User: The target is acylphosphatase from the Terrabacteria group: MKRYYGIVSGRVQGVGFRYFCQYNALRLDLTGSVKNLSNGNVEFYIQGDESKILIFLDRIQRGDGRFIQVEDYQIKEMDPVLNEKGFGYY

The starting antibody Fv, numbered sequentially along each chain, is: VH: EVQLVQSGAEVKKPGASVKVSCKASGYNFLDYAIHWVRQAPGQGLEWIGGIYPLGDYIFYRRKFQGRVTMTADTSTSTVYMELSSLRSEDTAVYYCARGEDEDTDYLLYWGQGTLVTVSS VL: DVQVTQSPSSLSASVGDRVTITCRSSQSLLTDDGKNRLSWYLHKPGKAPQLLIYEASTRASGVPDRFSGSGSGTDFTLTISSLQPEDFATYYCQQDYTVLLTFGQGTKVEIK

In silico complex, binder last:
């Protein structure tokens, strides 16, 4: 069980990025959340099996190949939280 | 103004499939998720799933996984929900609904409902 | 899944009464920026559901001010300050903290 915090920049707001994050997190059986920041960036938390988290982070970095374009990202590991369910907006 | 107009009532036999349409107008179809919610007689509201058309991000309630398919046709601004292997307990009014913006899913706009009756 | 549970399942009231309905979530619905992902709907037979309250306490446009929402985290309340004849309906809470939406089982408000 691992947990990561991330911030992404690029064309990441108004292009369905939060639905993209939810879609991938649910399919990888990961929990967490995603939030638009006022500076145009997006931050997220992701928690679960580390091998699945690495897949999620790779997908985030690549974007969807259409409308989502991640230009930069920052990732930090943090302590897991207990009893987190689902992947939400915050 | 935002409108969601659904296809008409359907009568089906057990084991068949039904495909309900929801035609959207008055807004940018790609920017908002469409959710499907049903109410069986004597029951409460039940979320079935949703689709975000811009990237075809589709979410299903686990109970319906494997029996439901949602699609979007951007050329007609129409979402479809197909439910297969119908049972009598699938008899319900089916609603499509749209959230207020792309990042919230409280449901402000609703279609008129489509009655699906499953009987032998 | 995030579960939301309403209480009571039904109630009887007279025009002019104050009515309260509660909704409890299996997990906190409070986001980090202070918003609660909980909404309330009114539903009458033969009509589509109508959004009343979103983000726990904000009235939707055109909703009378006799409807109010309160609460945070896991416990939420819908209040109708003075029940009107058109308010006899079934009320639902709904969470959108996750994209896998869930509704409460409903509270039927009946005329006494």
């Amino acid at each position: 069980m691992k947990r990561y915090y991330g911030i992404v920049s690029g064309r990441v707001q108004g292009v369905g990025f939060r639905y993209f994050c939810q879609y991938n997190a649910l399919r990888l059986d990961l929990t967490g959340s995603v939030k638009n920041l006022s500076n145009g960036n997006v931050e997220f938390y992701i928690q679960g099996d580390e091998s699945k988290i690495l897949i999620f982070l790779d997908r985030i970095q690549r974007g969807d190949g259409r409308f989502i374009q991640v230009e930069d990202y920052q990732i930090k590991e943090m302590d897991p939280v207990l009893n987190e369910k689902g992947f939400g907006y915050y | 103004e935002v409108q969601l107009v659904q296809s008409g009532a359907e009568v089906k036999k057990p084991g068949a499939s039904v495909k309900v349409s929801c035609k959207a107008s008055g807004y940018n179809f790609l920017d908002y998720a469409i959710h499907w919610v049903r109410q069986a007689p004597g029951q409460g509201l039940e979320w079935i799933g949703g689709i975000y058309p811009l990237g075809d991000y589709i979410f299903y309630r686990r109970k319906f996984q494997g029996r439901v398919t949602m699609t979007a046709d951007t050329s007609t601004s129409t979402v479809y929900m197909e439910l297969s292997s119908l049972r009598s307990e699938d008899t319900a009014v089916y609603y499509c609904a749209r959230g207020e913006d792309e990042d919230t899913d409280y449901l402000l706009y609703w279609g008129q409902g489509t009655l699906v009756t499953v009987s032998s | 899944d995030v579960q939301v549970t309403q209480s009571p399942s039904s109630l009887s009231a007279s025009v002019g009464d104050r009515v309260t309905i509660t909704c409890r979530s299996s997990q906190s619905l409070l986001t980090d920026d202070g918003k609660n992902r909980l909404s309330w709907y009114l539903h009458k037979p033969g009509k589509a559901p109508q959004l009343l309250i979103y983000e726990a306490s904000t009235r939707a446009s055109g909703v009378p001010d006799r409807f109010s929402g309160s609460g945070s985290g896991t416990d939420f309340t819908l209040t109708i300050s003075s029940l009107q004849p058109e308010d006899f309906a079934t009320y639902y809470c709904q969470q959108d903290y996750t994209v896998l939406l869930t509704f409460g089982q409903g509270t039927k408000v009946e005329i006494k």

Reply: All structures and effects here come from a prediction model, not from binding measurements.

User: What do heavy Y57K and light Q27D do?

Reply: Predicted binding is much weaker. Heavy Tyr57, in CDR-H2, lies against target Tyr19, Phe20 and Tyr23 and hydrogen-bonds to Asp64, while light Gln27 only grazes target Lys85. The variant has no reliable pose, but lysine is plausibly a poor match for that aromatic patch.

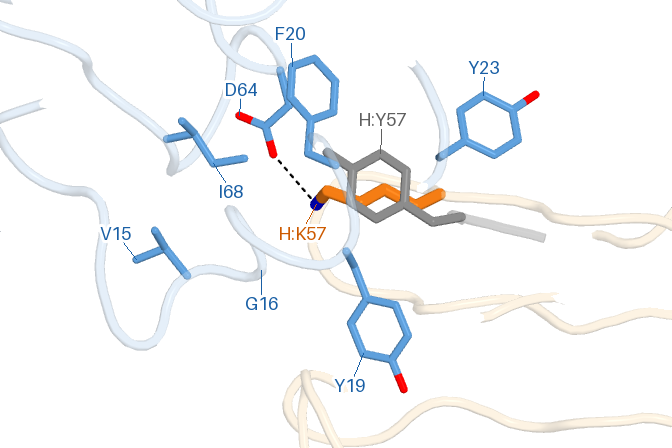
Heavy Y57K near target Tyr19, Phe20 and Tyr23, with the old side chain gray, the new one orange and target residues blue. Throughout, dashed lines are the polar contacts of just the one model drawn; the text counts only contacts that most of the models share.

User: What about light T31V, D32P and Y97W?

Reply: Predicted affinity increases, and this becomes the template. Both CDR-L1 positions keep touching target Tyr90, but proline removes a negative charge near target Glu43, which may relieve repulsion. In CDR-L3, Trp97 spreads across target Gly86, Phe87 and Gly88, though tyrosine's backbone bond to Tyr89 is lost. Light Arg37 and Thr98 gain hydrogen bonds to the target backbone. No single swap can take the credit.

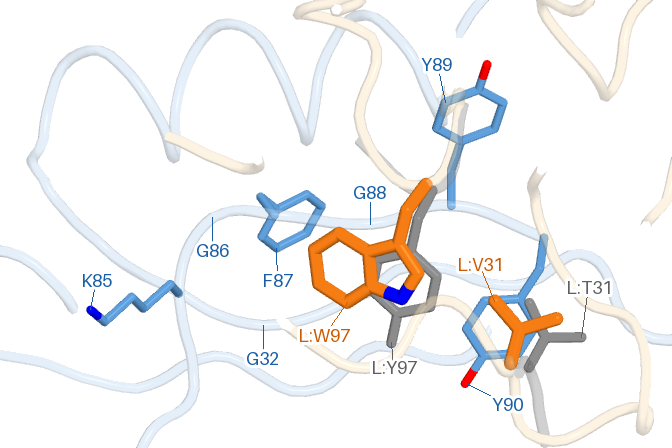
Light Y97W and T31V with target Gly86 through Tyr90.

User: And heavy D105L with light R37K?

Reply: The pair makes predicted binding stronger and joins the template. Heavy Asp105, in CDR-H3, hydrogen-bonds to target Tyr19 and Tyr89, whereas leucine rests against Tyr89. Light Lys37 loses arginine's bond to that residue's backbone, but heavy Glu102 and light Trp97 gain backbone bonds to it. Nonpolar packing and rearranged bonding around Tyr89 may together outweigh the losses.

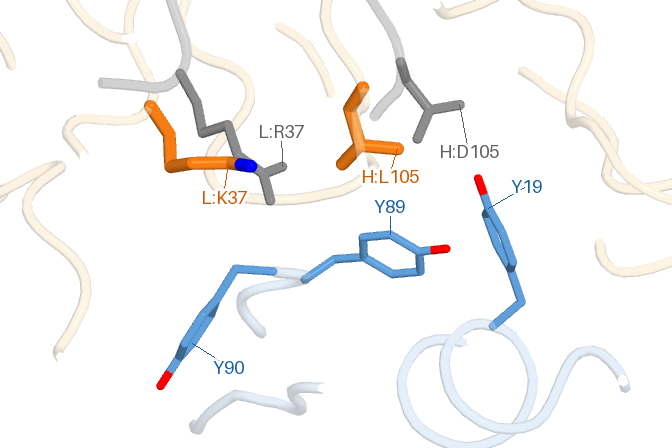
Heavy D105L and light R37K with target Tyr19, Tyr89 and Tyr90.

User: How do heavy Y57F and I58D fare?

Reply: Predicted affinity decreases sharply. Phenylalanine keeps the ring that meets the target's aromatic patch but lacks the hydroxyl, and aspartate puts a charge where heavy Ile58 only brushes target Tyr23 and Arg27. Without a dependable pose, the cause stays open.

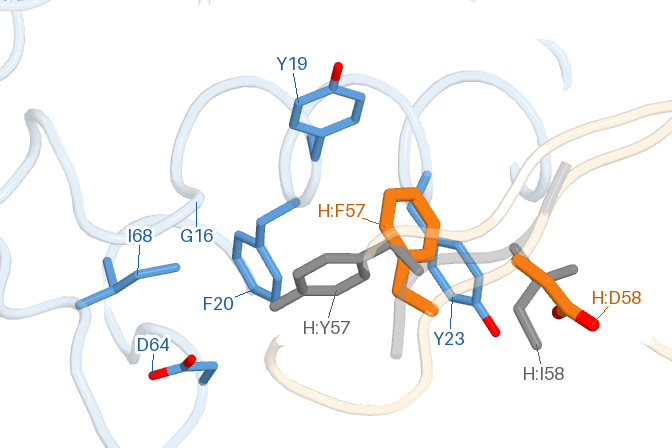
Heavy Y57F and I58D laid onto the template's pose, near target Tyr19, Phe20 and Tyr23.

User: What happens with heavy Y52V and L54Y?

Reply: Modelled binding is far weaker. In CDR-H2, Val52 keeps tyrosine's contact with target Tyr19 but not Gly16. Heavy Tyr54 reaches Gly16, giving up leucine's contacts with target Val15 and Phe67. Heavy Glu102 also loses its backbone bonds to target Arg18 and Tyr89, suggesting that the disturbance spreads beyond this loop.

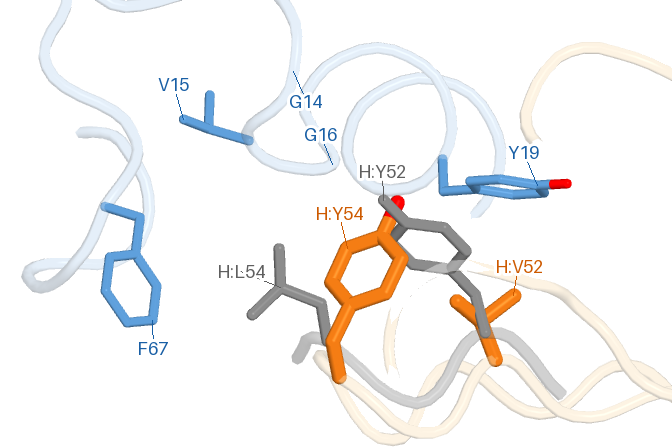
Heavy Y52V and L54Y with target Val15, Gly16, Tyr19 and Phe67.

User: And light Q27D with K37V?

Reply: There is a large decrease in predicted affinity. Light Asp27 trades a hydrogen bond to the backbone of target Lys85 for a salt bridge to that residue, while light Val37 loses lysine's faint contact with target Tyr89 and Tyr90. Both backbone bonds from heavy Glu102 disappear, perhaps costing more than the salt bridge returns.

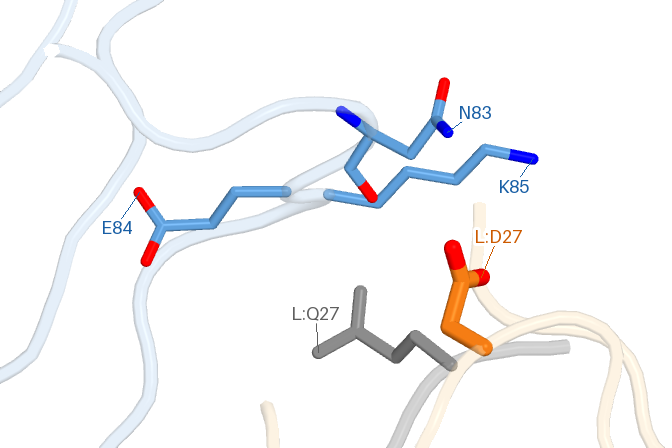
Light Q27D with target Asn83, Glu84 and Lys85.

User: What of heavy Y52S, Y57E and I58V?

Reply: Predicted binding is much weaker, with no trustworthy pose. Two rings that touch target Tyr19 give way to small or charged side chains, probably stripping away packing. The part played by heavy position 58 is unclear.

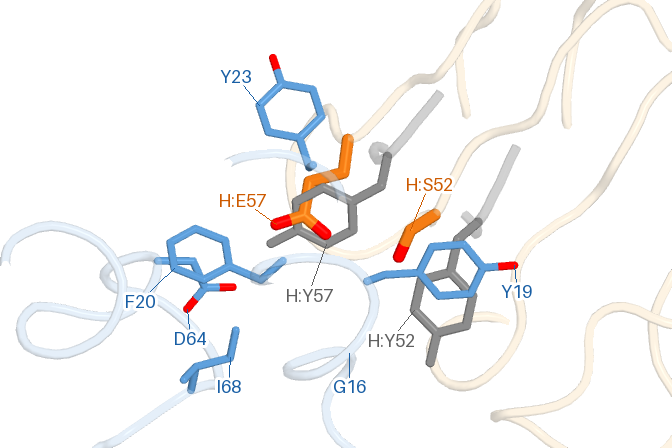
Heavy Y52S and Y57E with target Gly16, Tyr19, Phe20 and Tyr23.

User: How about heavy L105D with light W97Y and T98D?

Reply: Computed affinity decreases greatly. Heavy Asp105 regains its hydrogen bonds and adds a salt bridge to target Arg18, but heavy Glu102 loses both backbone bonds. Light Tyr97 touches only target Gly88, where tryptophan spans Lys85 through Gly88 and bonds to Tyr89. Light Asp98 keeps threonine's bond to target Phe87. The added polar contacts apparently cannot cover the losses.

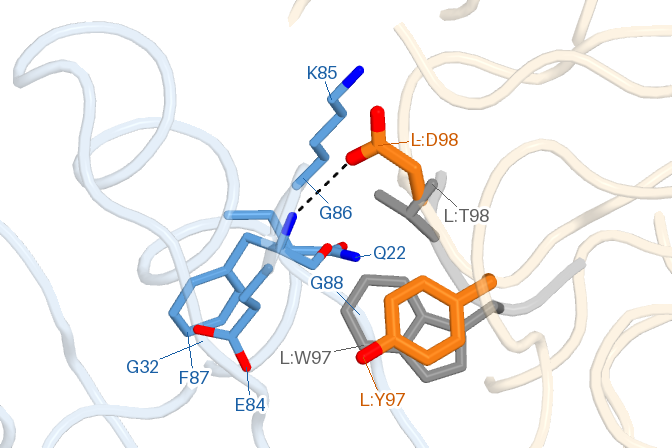
Light W97Y and T98D with target Lys85 through Gly88.

User: What do heavy D103N and light P32S do?

Reply: Predicted binding is essentially unchanged, so the template stays. Heavy Asn103 replaces the salt bridge to target Arg18 with a hydrogen bond, and light Ser32 only skims target Tyr90, where proline sits snugly. Neither original contact seems essential, though the swaps could offset each other.

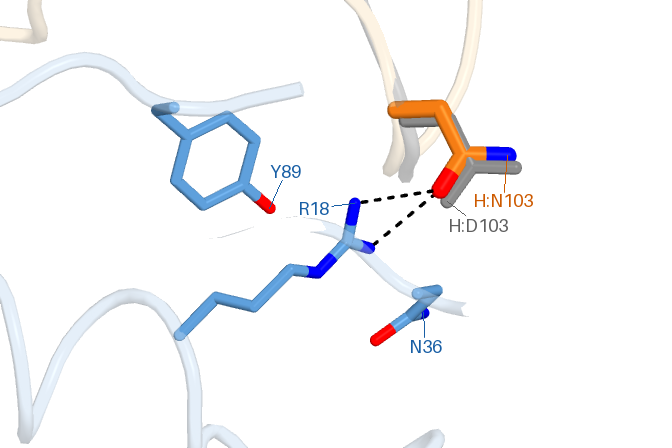
Heavy D103N with target Arg18, Asn36 and Tyr89.

User: And heavy Y52H with Y57F?

Reply: This variant's predicted binding is far weaker. Heavy Phe57 retains all three aromatic partners, but heavy His52 keeps only target Tyr19 and loses Gly16. Heavy Glu102 also loses its bond to target Arg18. Either the smaller ring at 52 or the missing hydroxyl at 57 could matter.

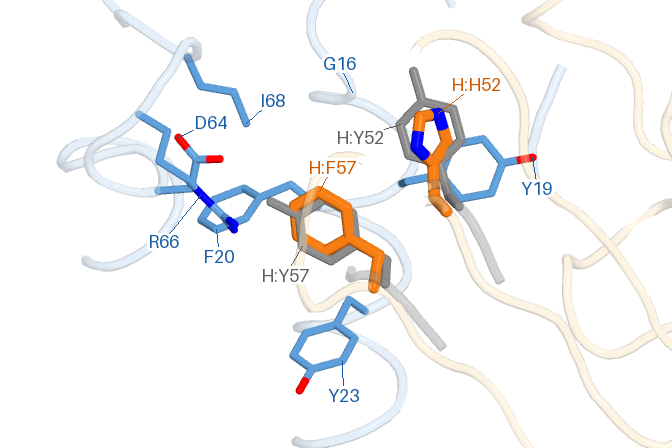
Heavy Y52H and Y57F with target Gly16, Tyr19, Phe20 and Tyr23.

User: What about heavy E102Y and light T98S?

Reply: Predicted affinity decreases steeply. Heavy Glu102's bonds to target Arg18 and Tyr89, and light Thr98's to target Phe87, give way to glancing contacts. Since Glu102 bonds through its backbone, tyrosine may act by shifting the loop.

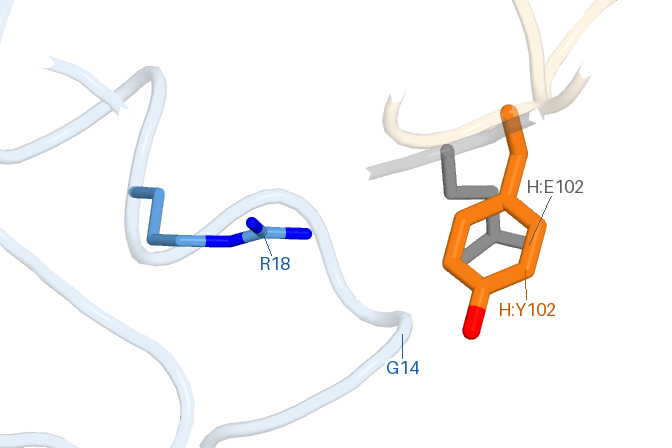
Heavy E102Y with target Gly14 and Arg18.

User: How do heavy F59P and E102D fare with light L100H?

Reply: Binding is predicted to be much weaker, and the pose is uncertain. In the template, heavy Phe59 lies along target Tyr19, Gln22, Tyr23 and Leu26, with light Leu100 also against Leu26. Proline and histidine probably cover this helix poorly, while aspartate shortens heavy residue 102.

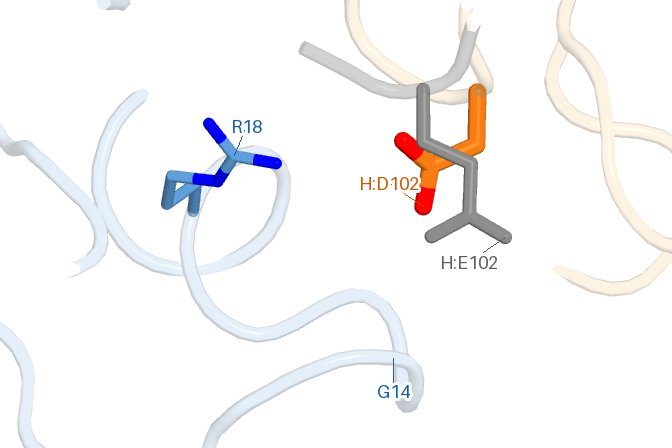
Heavy E102D laid onto the template's pose, near target Gly14 and Arg18.

User: And light P32Y with T98L?

Reply: Modelled affinity decreases greatly, leaving no reliable pose. Leucine lacks the hydroxyl that lets light Thr98 bond to the backbone of target Phe87, and tyrosine may be too bulky for proline's place against target Tyr90.

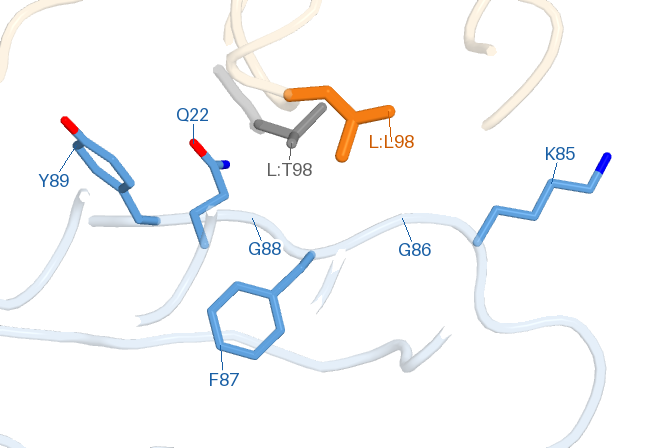
Light T98L with target Gln22, Gly86 and Phe87.

User: What happens with heavy Y57F and light P32L?

Reply: Predicted binding is far weaker. The swaps alter residues facing the target's aromatic patch and Tyr90, respectively, but the variant's placement is too uncertain for contacts to explain the result.

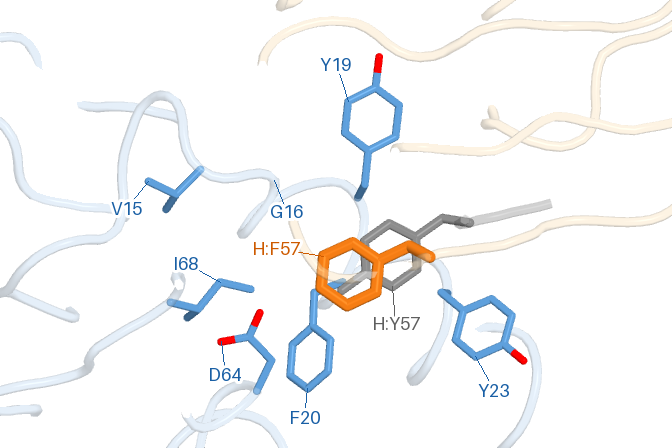
Heavy Y57F with target Tyr19, Phe20, Tyr23 and Asp64.

User: What about light V31T and V99I?

Reply: Predicted affinity increases, making this the template. Light Thr31 restores the starting residue and still touches target Tyr90. Where light Val99 meets target Tyr19 and Gln22, isoleucine rests on Gln22 and adds a backbone hydrogen bond to it. Light Pro32 also reaches target Tyr45, so the pair may seat both loops better.

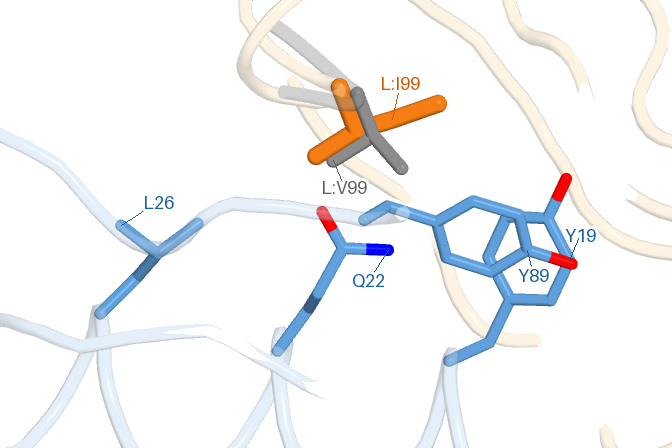
Light V99I with target Tyr19, Gln22 and Leu26.

User: And heavy Y57G, I58F and F59L?

Reply: Expected binding is much weaker, with no dependable pose. Heavy positions 57 and 59 lose the rings that cover target Tyr19 and Tyr23, and a new ring at the peripheral position 58 apparently cannot substitute.

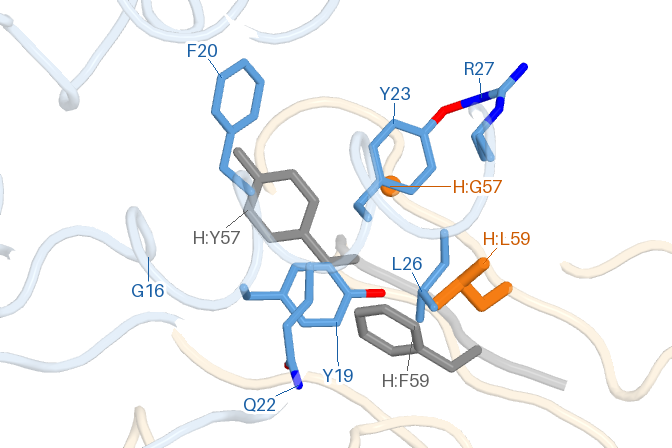
Heavy Y57G and F59L with target Tyr19, Phe20, Tyr23 and Leu26.

User: Which design ranks highest overall?

Reply: The template carrying heavy D105L and light D32P, R37K, Y97W and V99I, whose predicted binding is far stronger than the start's: VH: EVQLVQSGAEVKKPGASVKVSCKASGYNFLDYAIHWVRQAPGQGLEWIGGIYPLGDYIFYRRKFQGRVTMTADTSTSTVYMELSSLRSEDTAVYYCARGEDEDTLYLLYWGQGTLVTVSS VL: DVQVTQSPSSLSASVGDRVTITCRSSQSLLTPDGKNKLSWYLHKPGKAPQLLIYEASTRASGVPDRFSGSGSGTDFTLTISSLQPEDFATYYCQQDWTILLTFGQGTKVEIK

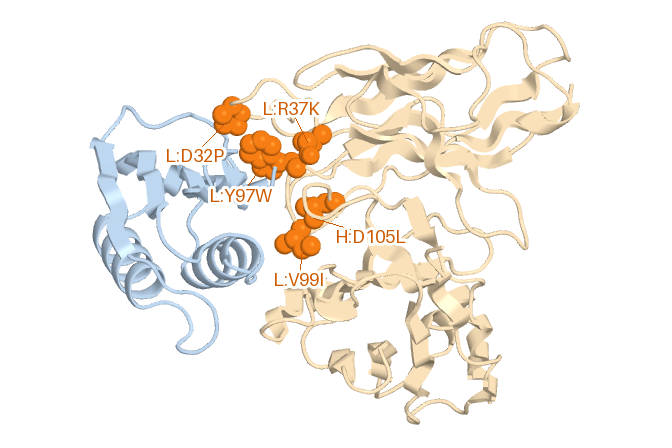
The whole final complex, with the target pale blue, the antibody pale orange and side chains that differ from the start as orange spheres.

User: What does this target want from a binder?

Reply: The predictions favor aromatic cover around the target helix from Tyr19 to Leu26, supplied by heavy Tyr52, Tyr57 and Phe59 and flanked by nonpolar heavy Leu54 and light Ile99 and Leu100. Along target Phe87 through Tyr90, they favor a broad ring at light 97, threonine at light 98, a compact uncharged residue at light 32 and leucine at heavy 105. Heavy Glu102 bonds through its backbone to target Arg18 and Tyr89, while heavy 103 offers Arg18 a polar partner.

They disfavor shrinking or charging the CDR-H2 aromatics, and adding salt bridges at the expense of packing and backbone bonds. Because every variant combines swaps, each single-position preference remains an inference.